# Editing an antibody Fv against malonate decarboxylase acyl carrier protein

A glutamate on a β-strand distinguished the site on the target, malonate decarboxylase acyl carrier protein from Pseudomonadota, placing a negative charge beside hydrophobic valine and leucine residues. Nothing was assayed: all structures and effects on binding were computational predictions.

Target sequence: MQTLSFRHKAKRRLSGKKDQAIIGVVASGNLEVLLERVLPETACEVDIATPLNGYDETWKAVVAEFVERTSPGGLRISINDGGARPDTVYLRLMQGSALMEAE

Starting Fv: VH: EVQLVESGGGLVQPGRSLRLSCAASGFTINSLLLNWVRQAPGKGLEWVSGIRITNGKTSYADSVQGRFTISRDNGKNSLYLQMNSLRAEDTALYFCAKYLKPFGPDSVKAVWGQGTMVTVSS VL: QSELTQPRSVSGSPGQSVTISCTGSSSNTGRLKIVHWYQQHPGKAPKLLISGSSDRASGVPDRFSGSKSGNTASLTISGLQAEDEADYYCQSSVGDGDILVFGTGTDVTVL

Predicted structure:
Amino acid sequence: MQTLSFRHKAKRRLSGKKDQAIIGVVASGNLEVLLERVLPETACEVDIATPLNGYDETWKAVVAEFVERTSPGGLRISINDGGARPDTVYLRLMQGSALMEAE
Amino acid sequence: EVQLVESGGGLVQPGRSLRLSCAASGFTINSLLLNWVRQAPGKGLEWVSGIRITNGKTSYADSVQGRFTISRDNGKNSLYLQMNSLRAEDTALYFCAKYLKPFGPDSVKAVWGQGTMVTVSS
Amino acid sequence: QSELTQPRSVSGSPGQSVTISCTGSSSNTGRLKIVHWYQQHPGKAPKLLISGSSDRASGVPDRFSGSKSGNTASLTISGLQAEDEADYYCQSSVGDGDILVFGTGTDVTVL
Repeated sequence: MQTLSFRHKAKRRLSGKKDQAIIGVVASGNLEVLLERVLPETACEVDIATPLNGYDETWKAVVAEFVERTSPGGLRISINDGGARPDTVYLRLMQGSALMEAE
Repeated sequence: EVQLVESGGGLVQPGRSLRLSCAASGFTINSLLLNWVRQAPGKGLEWVSGIRITNGKTSYADSVQGRFTISRDNGKNSLYLQMNSLRAEDTALYFCAKYLKPFGPDSVKAVWGQGTMVTVSS
Repeated sequence: QSELTQPRSVSGSPGQSVTISCTGSSSNTGRLKIVHWYQQHPGKAPKLLISGSSDRASGVPDRFSGSKSGNTASLTISGLQAEDEADYYCQSSVGDGDILVFGTGTDVTVL
């Protein structure tokens, strides 16, 4: 098992009133994502546990794209990966941010 | 179908040790957040310890810091609580707990075990 | 360690509404973070009612609702029924979110 940690400065706080969202499950080809609004408004942290080694640059790229697209300021995001493909990872992150933005 | 079952409680003398187990069935215990919660007879709920998988961070209530150790074994689909230097005030029913969110728009569900009783008495 | 204060007891007649408050100390940020609510009947394990401050858990009726503002969270039970007689606990976190705290508990009585 590998762990990775990414810290980003977001352009703005992610909108919405929700303090927490969880989505997905740890299963083959899927991931569990927990989003917590616990950081300062421009801080974003993404912590990952994955069973696959050697995908550091892929994780870095997917997380960077998510941060650029959504500006998830204020969020600590935790990922428990079951070996998901990059588009599944991105989808779960986008779904999670949408849940956080809901009223 | 989904269950958590605690075991390992019993009557012990102060200063002794116990190891509690929490076995999961119908789902994988390997989850982002796992917690132990206790309830002394006639009292309220007290959080004891938690583990976060993404960095292996363990957290403890002040009352148990340095004496209790939380751990997990994914191969046995189980969560553990090692309790050392037990005191009378540790007497309680101990629960393990986890949140579930299945795929899709389903609501969050928390799964609790029935608890295992620990009595610390001379 | 921070505390979450709840009223010791609340009562109401069937069909009425009751509200349980959960107030944190101002020691950290002066603001509650993530708040969950649990129901516990005698001799039973706690049951999740509300997660993430306002989201009803699976199988929880519409008459249960949660809200949070600043340092106070509220659980409201509208249309009170006999089976709602139980203990209720809020739960939040302190520090960087990894230390959890339960409220002092509220005994709801249905008259």

HC and LC mark the binder's heavy and light chains, and residues without a prefix belong to the target. Numbering is sequential along each chain.

In the starting model, HC L32 hydrogen-bonded through its backbone to that glutamate, E32, and lay against V33, L34, S78 and N80. HC R52 paired with E36, while the light chain formed salt bridges with K18, D19 and R76.

## LC G97E

LC G97, in CDR-L3, only grazed R76. With glutamate there, the design was predicted to bind more tightly than the starting Fv, and the edit was carried forward. The new side chain rested against V38 and R76, and HC T54 reached I79, although LC D96 lost its backbone hydrogen bond to R76. Added surface and a negative charge near arginine probably outweighed that loss.

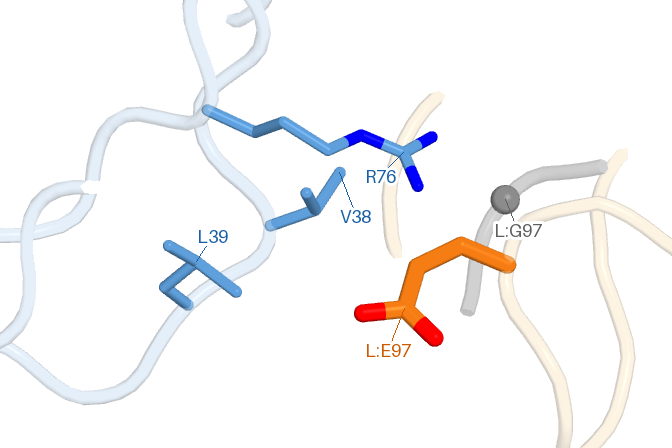
LC G97E beside V38, L39 and R76, with the old side chain gray, the new one orange and target residues blue. The close-ups each come from a single predicted structure, whose polar contacts are dashed; the description keeps to bonds found in a majority of the models.

## HC S31T and A110G

HC S31, in CDR-H1, now made only marginal contact with E32 and N80, and HC A110, in CDR-H3, had no stable contact. The pair produced tighter predicted binding and became the best design so far. HC T31 hydrogen-bonded to E32, HC K98 lost a salt bridge to the same residue, and HC G110 stayed clear of the target. The branched threonine may have held its hydroxyl in a better position, but neither edit was tested alone.

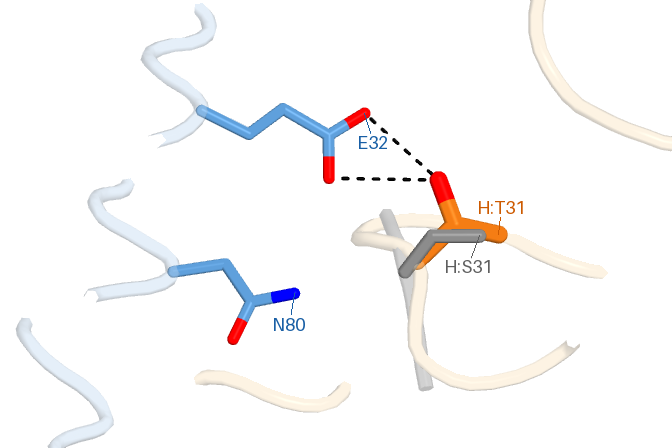
HC S31T beside E32 and N80.

## HC L33I

HC L33, in CDR-H1, lay against L34. The predicted outcome of isoleucine there was essentially no change, and the edit was not retained. HC I33 only brushed L34, and LC D55 lost its packing against K18, suggesting that neither contact needed to be snug.

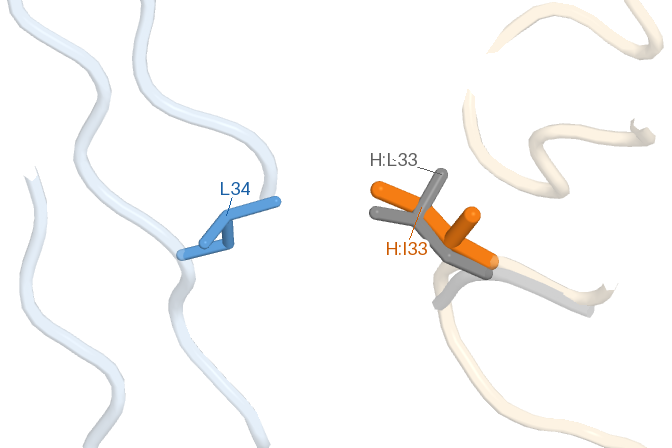
HC L33I beside L34.

## HC L33I and P102L

The same edit beside L34 was combined with replacement of HC P102, a CDR-H3 residue that touched I22. Predicted binding stayed level with the best design so far, which remained in place. HC I33 kept the L34 contact, whereas HC L102 found no lasting partner. The proline's contact with I22 therefore appeared dispensable.

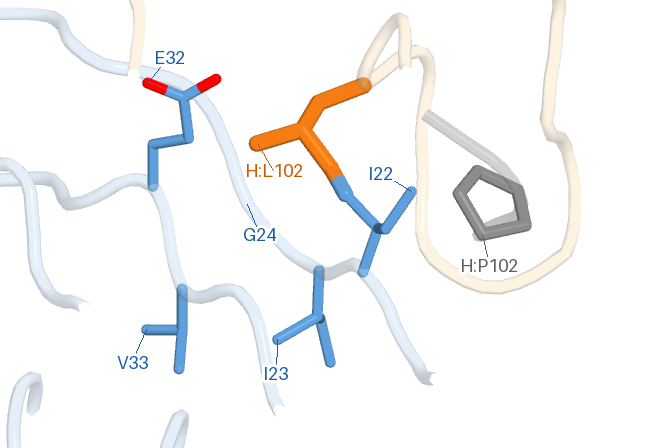
HC P102L near I22, I23, G24, E32 and V33, with the earlier binder overlaid on the new pose.

## HC L32V with LC I34R and D98L

HC L32 contacted E32, V33, L34, S78 and N80. LC I34, in CDR-L1, covered D19, Q20, E36 and V38, and LC D98, in CDR-L3, paired with R76. For this variant, predicted binding deteriorated sharply, and the edits were dropped. No reliable binding arrangement emerged. Shortening the central leucine, adding charge at a packed position and removing a salt bridge could each have contributed.

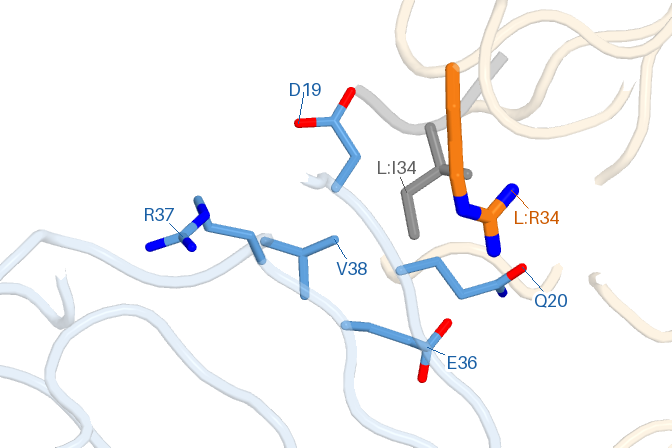
LC I34R with D19, Q20, E36, R37 and V38.

## HC D106G

HC D106, in CDR-H3, had no persistent target contact. The glycine design was predicted to bind about as well as the best design so far and was not adopted. Glycine also made no contact. The salt bridge from HC K98 to E32 returned without evident benefit.

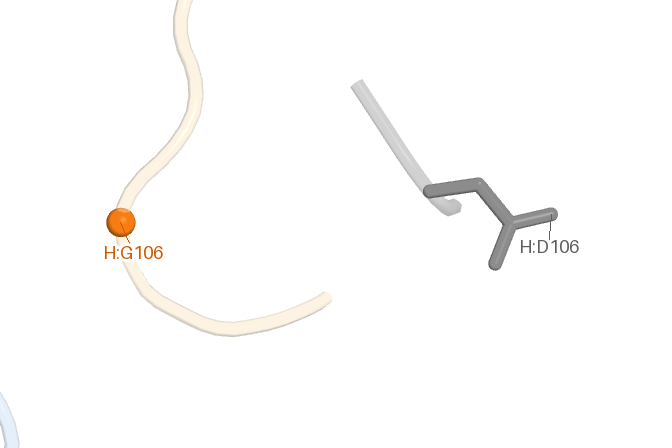
HC D106G, with the earlier binder overlaid on the new pose and no target residue near enough to draw.

## HC R52Y and LC I34F

HC R52, in CDR-H2, paired with E36, hydrogen-bonded to S78 and lay against the like-charged R76. LC I34 spanned D19, Q20, E36 and V38. The two aromatic replacements produced much weaker predicted binding and were discarded.

HC Y52 touched L34 and hydrogen-bonded to E36, while LC F34 retained only D19. New contacts appeared elsewhere, including HC Y99 with E32, but LC S53 and LC K68 lost their polar links to D19, and HC K57 approached R76. Lost charge pairing and poorly fitting rings were plausible causes that could not be separated.

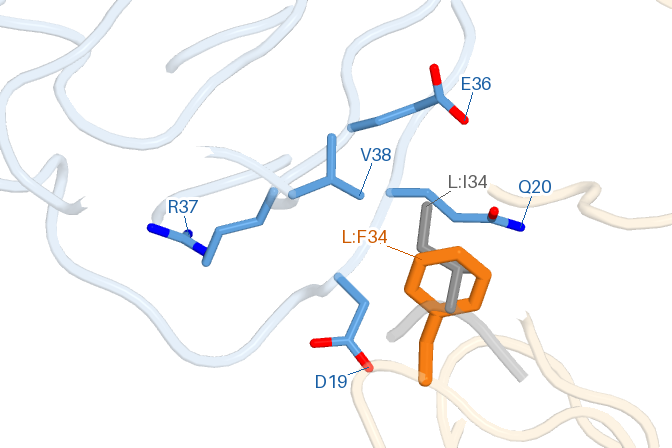
LC I34F with D19, Q20, E36, R37 and V38.

## HC L33I, K101Q and P102L

HC L33 touched L34, while HC K101 and HC P102, in CDR-H3, both touched I22. The outcome for predicted binding was an improvement, and all three edits were carried forward.

HC I33 skimmed L34 and HC Q101 had no stable contact, but HC L102 now settled against I23 and G24. HC I53 gained A49, HC T54 gained I48, and HC K98 paired with E32. Because the other two edits had been neutral together, HC K101Q made the difference in this combination. Removing the lysine may have let the loop shift and seat the leucine.

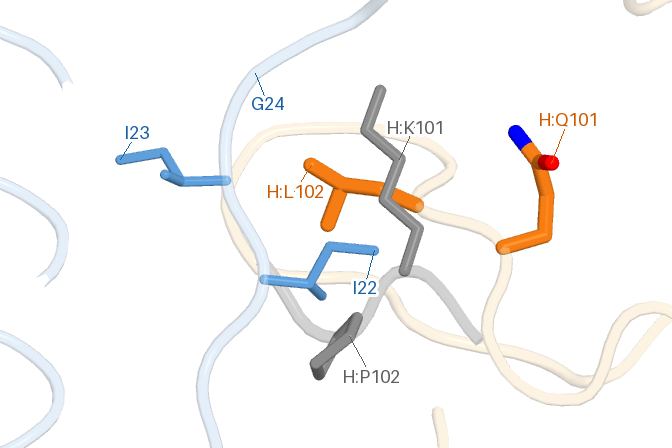
HC P102L and K101Q near I22, I23 and G24, with the earlier binder overlaid on the new pose.

## HC T28F, N30K and I53H

In CDR-H1, HC T28 grazed V26 and HC N30 made a backbone hydrogen bond to N80. HC I53, in CDR-H2, rested on A49. The design was predicted to fall far below the best design so far and was set aside. It could not be placed confidently on the target, so crowding by three larger side chains remained only a possible explanation.

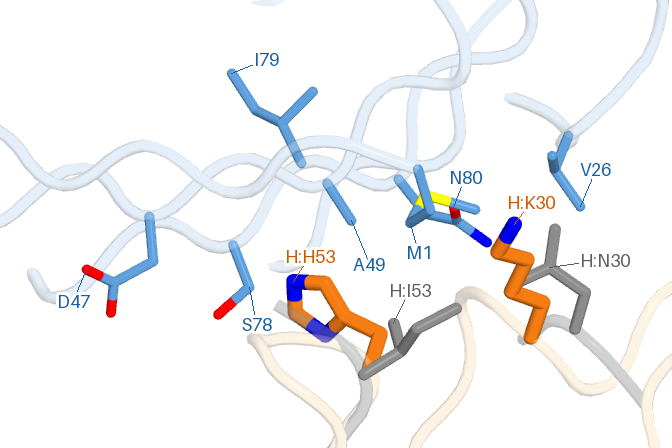
HC I53H and N30K overlaid on the earlier pose, near M1, V26, D47, A49 and N80.

## LC D96K

LC D96, in CDR-L3, no longer held a steady contact. With lysine there, predicted binding persisted nearly unchanged, and the edit was not kept. Lysine did not engage the target either, which probably explained why the charge reversal was tolerated.

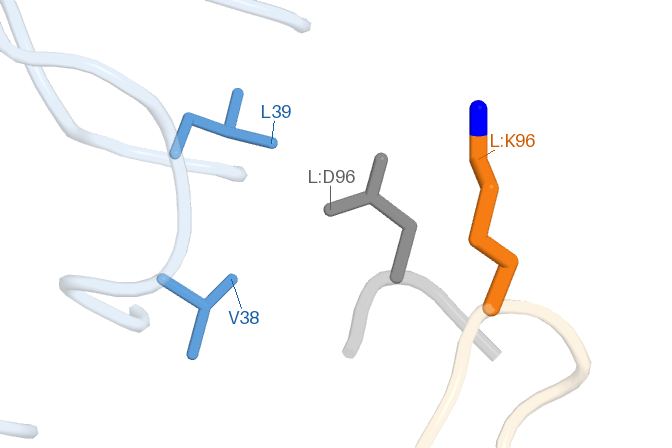
LC D96K near V38 and L39.

## HC K98R and LC I34T

HC K98, in CDR-H3, paired with E32, and LC I34 lay across D19, Q20, E36 and V38. The edited Fv was predicted to bind more loosely and was not retained. HC R98 lost the salt bridge despite keeping its charge, and LC T34 exchanged broad packing for hydrogen bonds to D19. HC F103 gained contacts with K18 and I22, but HC L100 left Q20 and HC L102 left I23. The new bonds apparently did not repay these losses.

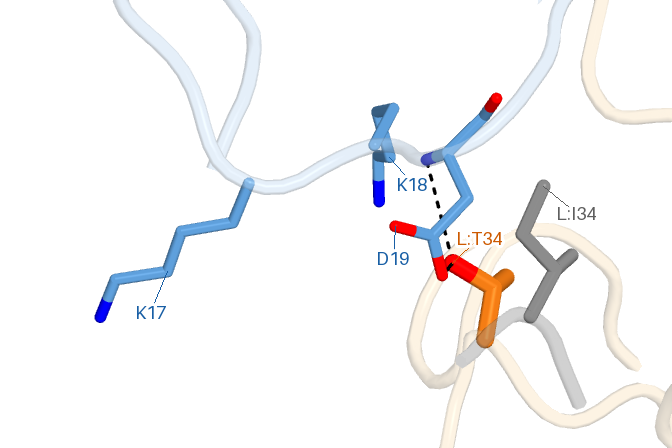
LC I34T near K17, K18 and D19, with the earlier binder overlaid on the new pose.

## HC T54Y

HC T54, in CDR-H2, fitted against D47, I48, S78 and I79. Tyrosine alone produced much weaker predicted binding, so threonine stayed. HC Y54 kept only D47 and S78. Although CDR-H1 gained some packing, CDR-H3 lost contacts with Q20 and I23. The ring was probably too large to lie against these two strands without displacing the binder.

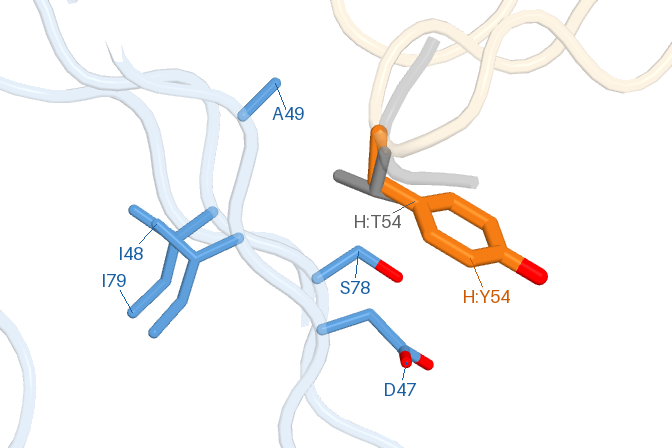
HC T54Y beside D47, I48, A49, S78 and I79.

## HC L32Y with LC S53F and D55S

HC L32 contacted E32, L34, S78 and N80. In CDR-L2, LC S53 hydrogen-bonded to D19 and LC D55 paired with K18. The outcome was a large loss in predicted binding, and the edits were abandoned. Without a dependable model of the complex, the cause was unresolved. Excess bulk at the centre and removal of two polar contacts were both candidates.

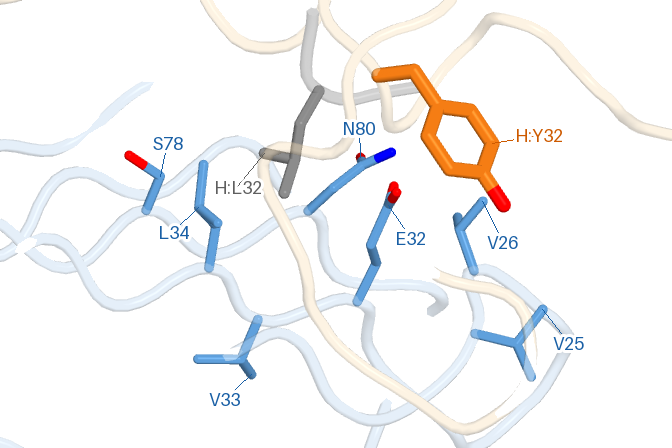
HC L32Y overlaid on the earlier pose, among V25, V26, E32, V33, L34, S78 and N80.

## HC N30D and L100Y with LC I34V

HC N30 bonded through its backbone to N80, HC L100 in CDR-H3 touched Q20, and LC I34 covered D19, Q20, E36 and V38. Predicted binding deteriorated greatly for this variant, which was dropped. HC D30 preserved the backbone bond, but HC Y100 lost Q20, which instead hydrogen-bonded to HC Y99. LC V34 no longer reached E36 or V38. Reduced packing may have been responsible, although the added negative charge could also have mattered.

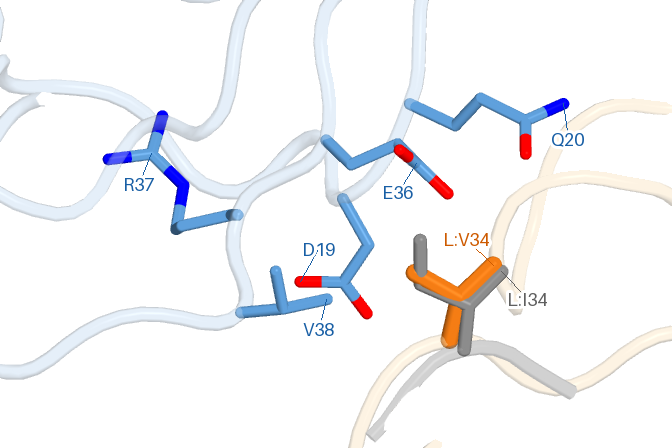
LC I34V with D19, Q20, E36, R37 and V38.

## LC S54T, I99T and L100Y

LC S54, in CDR-L2, and LC I99 and LC L100, in CDR-L3, had no sustained target contacts. The design was predicted to bind much like the best design so far and did not replace it. None of the new side chains engaged the target, consistent with positions outside the interface.

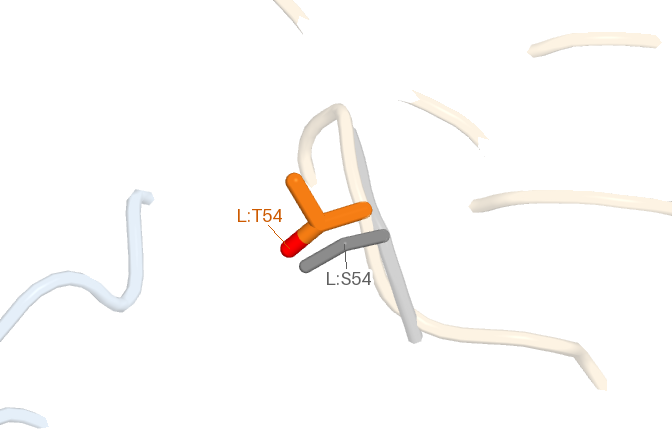
LC S54T, with no target residue near enough to draw.

## The final design and the target's preferences

The best design overall carried LC G97E and HC S31T, L33I, K101Q, P102L and A110G. It was predicted to bind far better than the starting Fv, with a confidently modelled interface.

Final Fv: VH: EVQLVESGGGLVQPGRSLRLSCAASGFTINTLILNWVRQAPGKGLEWVSGIRITNGKTSYADSVQGRFTISRDNGKNSLYLQMNSLRAEDTALYFCAKYLQLFGPDSVKGVWGQGTMVTVSS VL: QSELTQPRSVSGSPGQSVTISCTGSSSNTGRLKIVHWYQQHPGKAPKLLISGSSDRASGVPDRFSGSKSGNTASLTISGLQAEDEADYYCQSSVGDEDILVFGTGTDVTVL

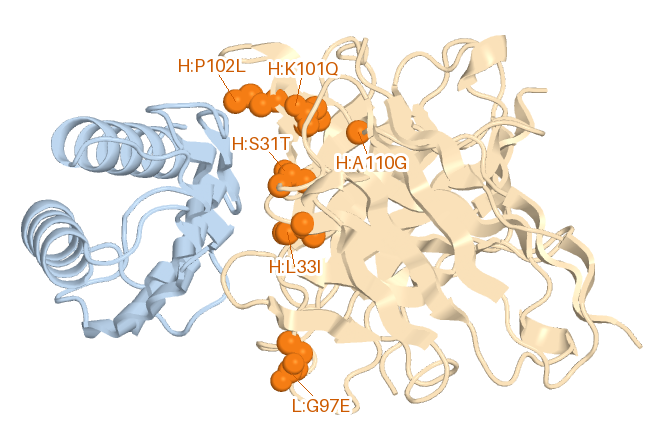
The final complex, with the target pale blue, the binder pale orange and side chains that differ from the start as orange spheres.

The predictions favored medium-sized side chains lying closely across the target's strands. These were leucine at HC 32 over E32, L34, S78 and N80, compact threonine at HC 54, and isoleucine at LC 34 spanning D19, Q20, E36 and V38. In CDR-H3, leucines at HC 100 and HC 102 met Q20 and I23, the latter with glutamine at HC 101.

The favored design surrounded this packing with complementary polar groups. HC T31 and HC K98 met E32, HC R52 met E36, and LC S53 and LC K68 met D19. Acidic residues faced the target's basic ones, with LC D55 at K18 and both LC E97 and LC D98 at R76.

The clearest thing to avoid was a large ring at HC 54. Every design that replaced HC L32, HC R52, HC N30 or LC I34 was also predicted to bind worse, although always alongside other edits. Designs that altered only residues without target contacts left predicted binding about the same.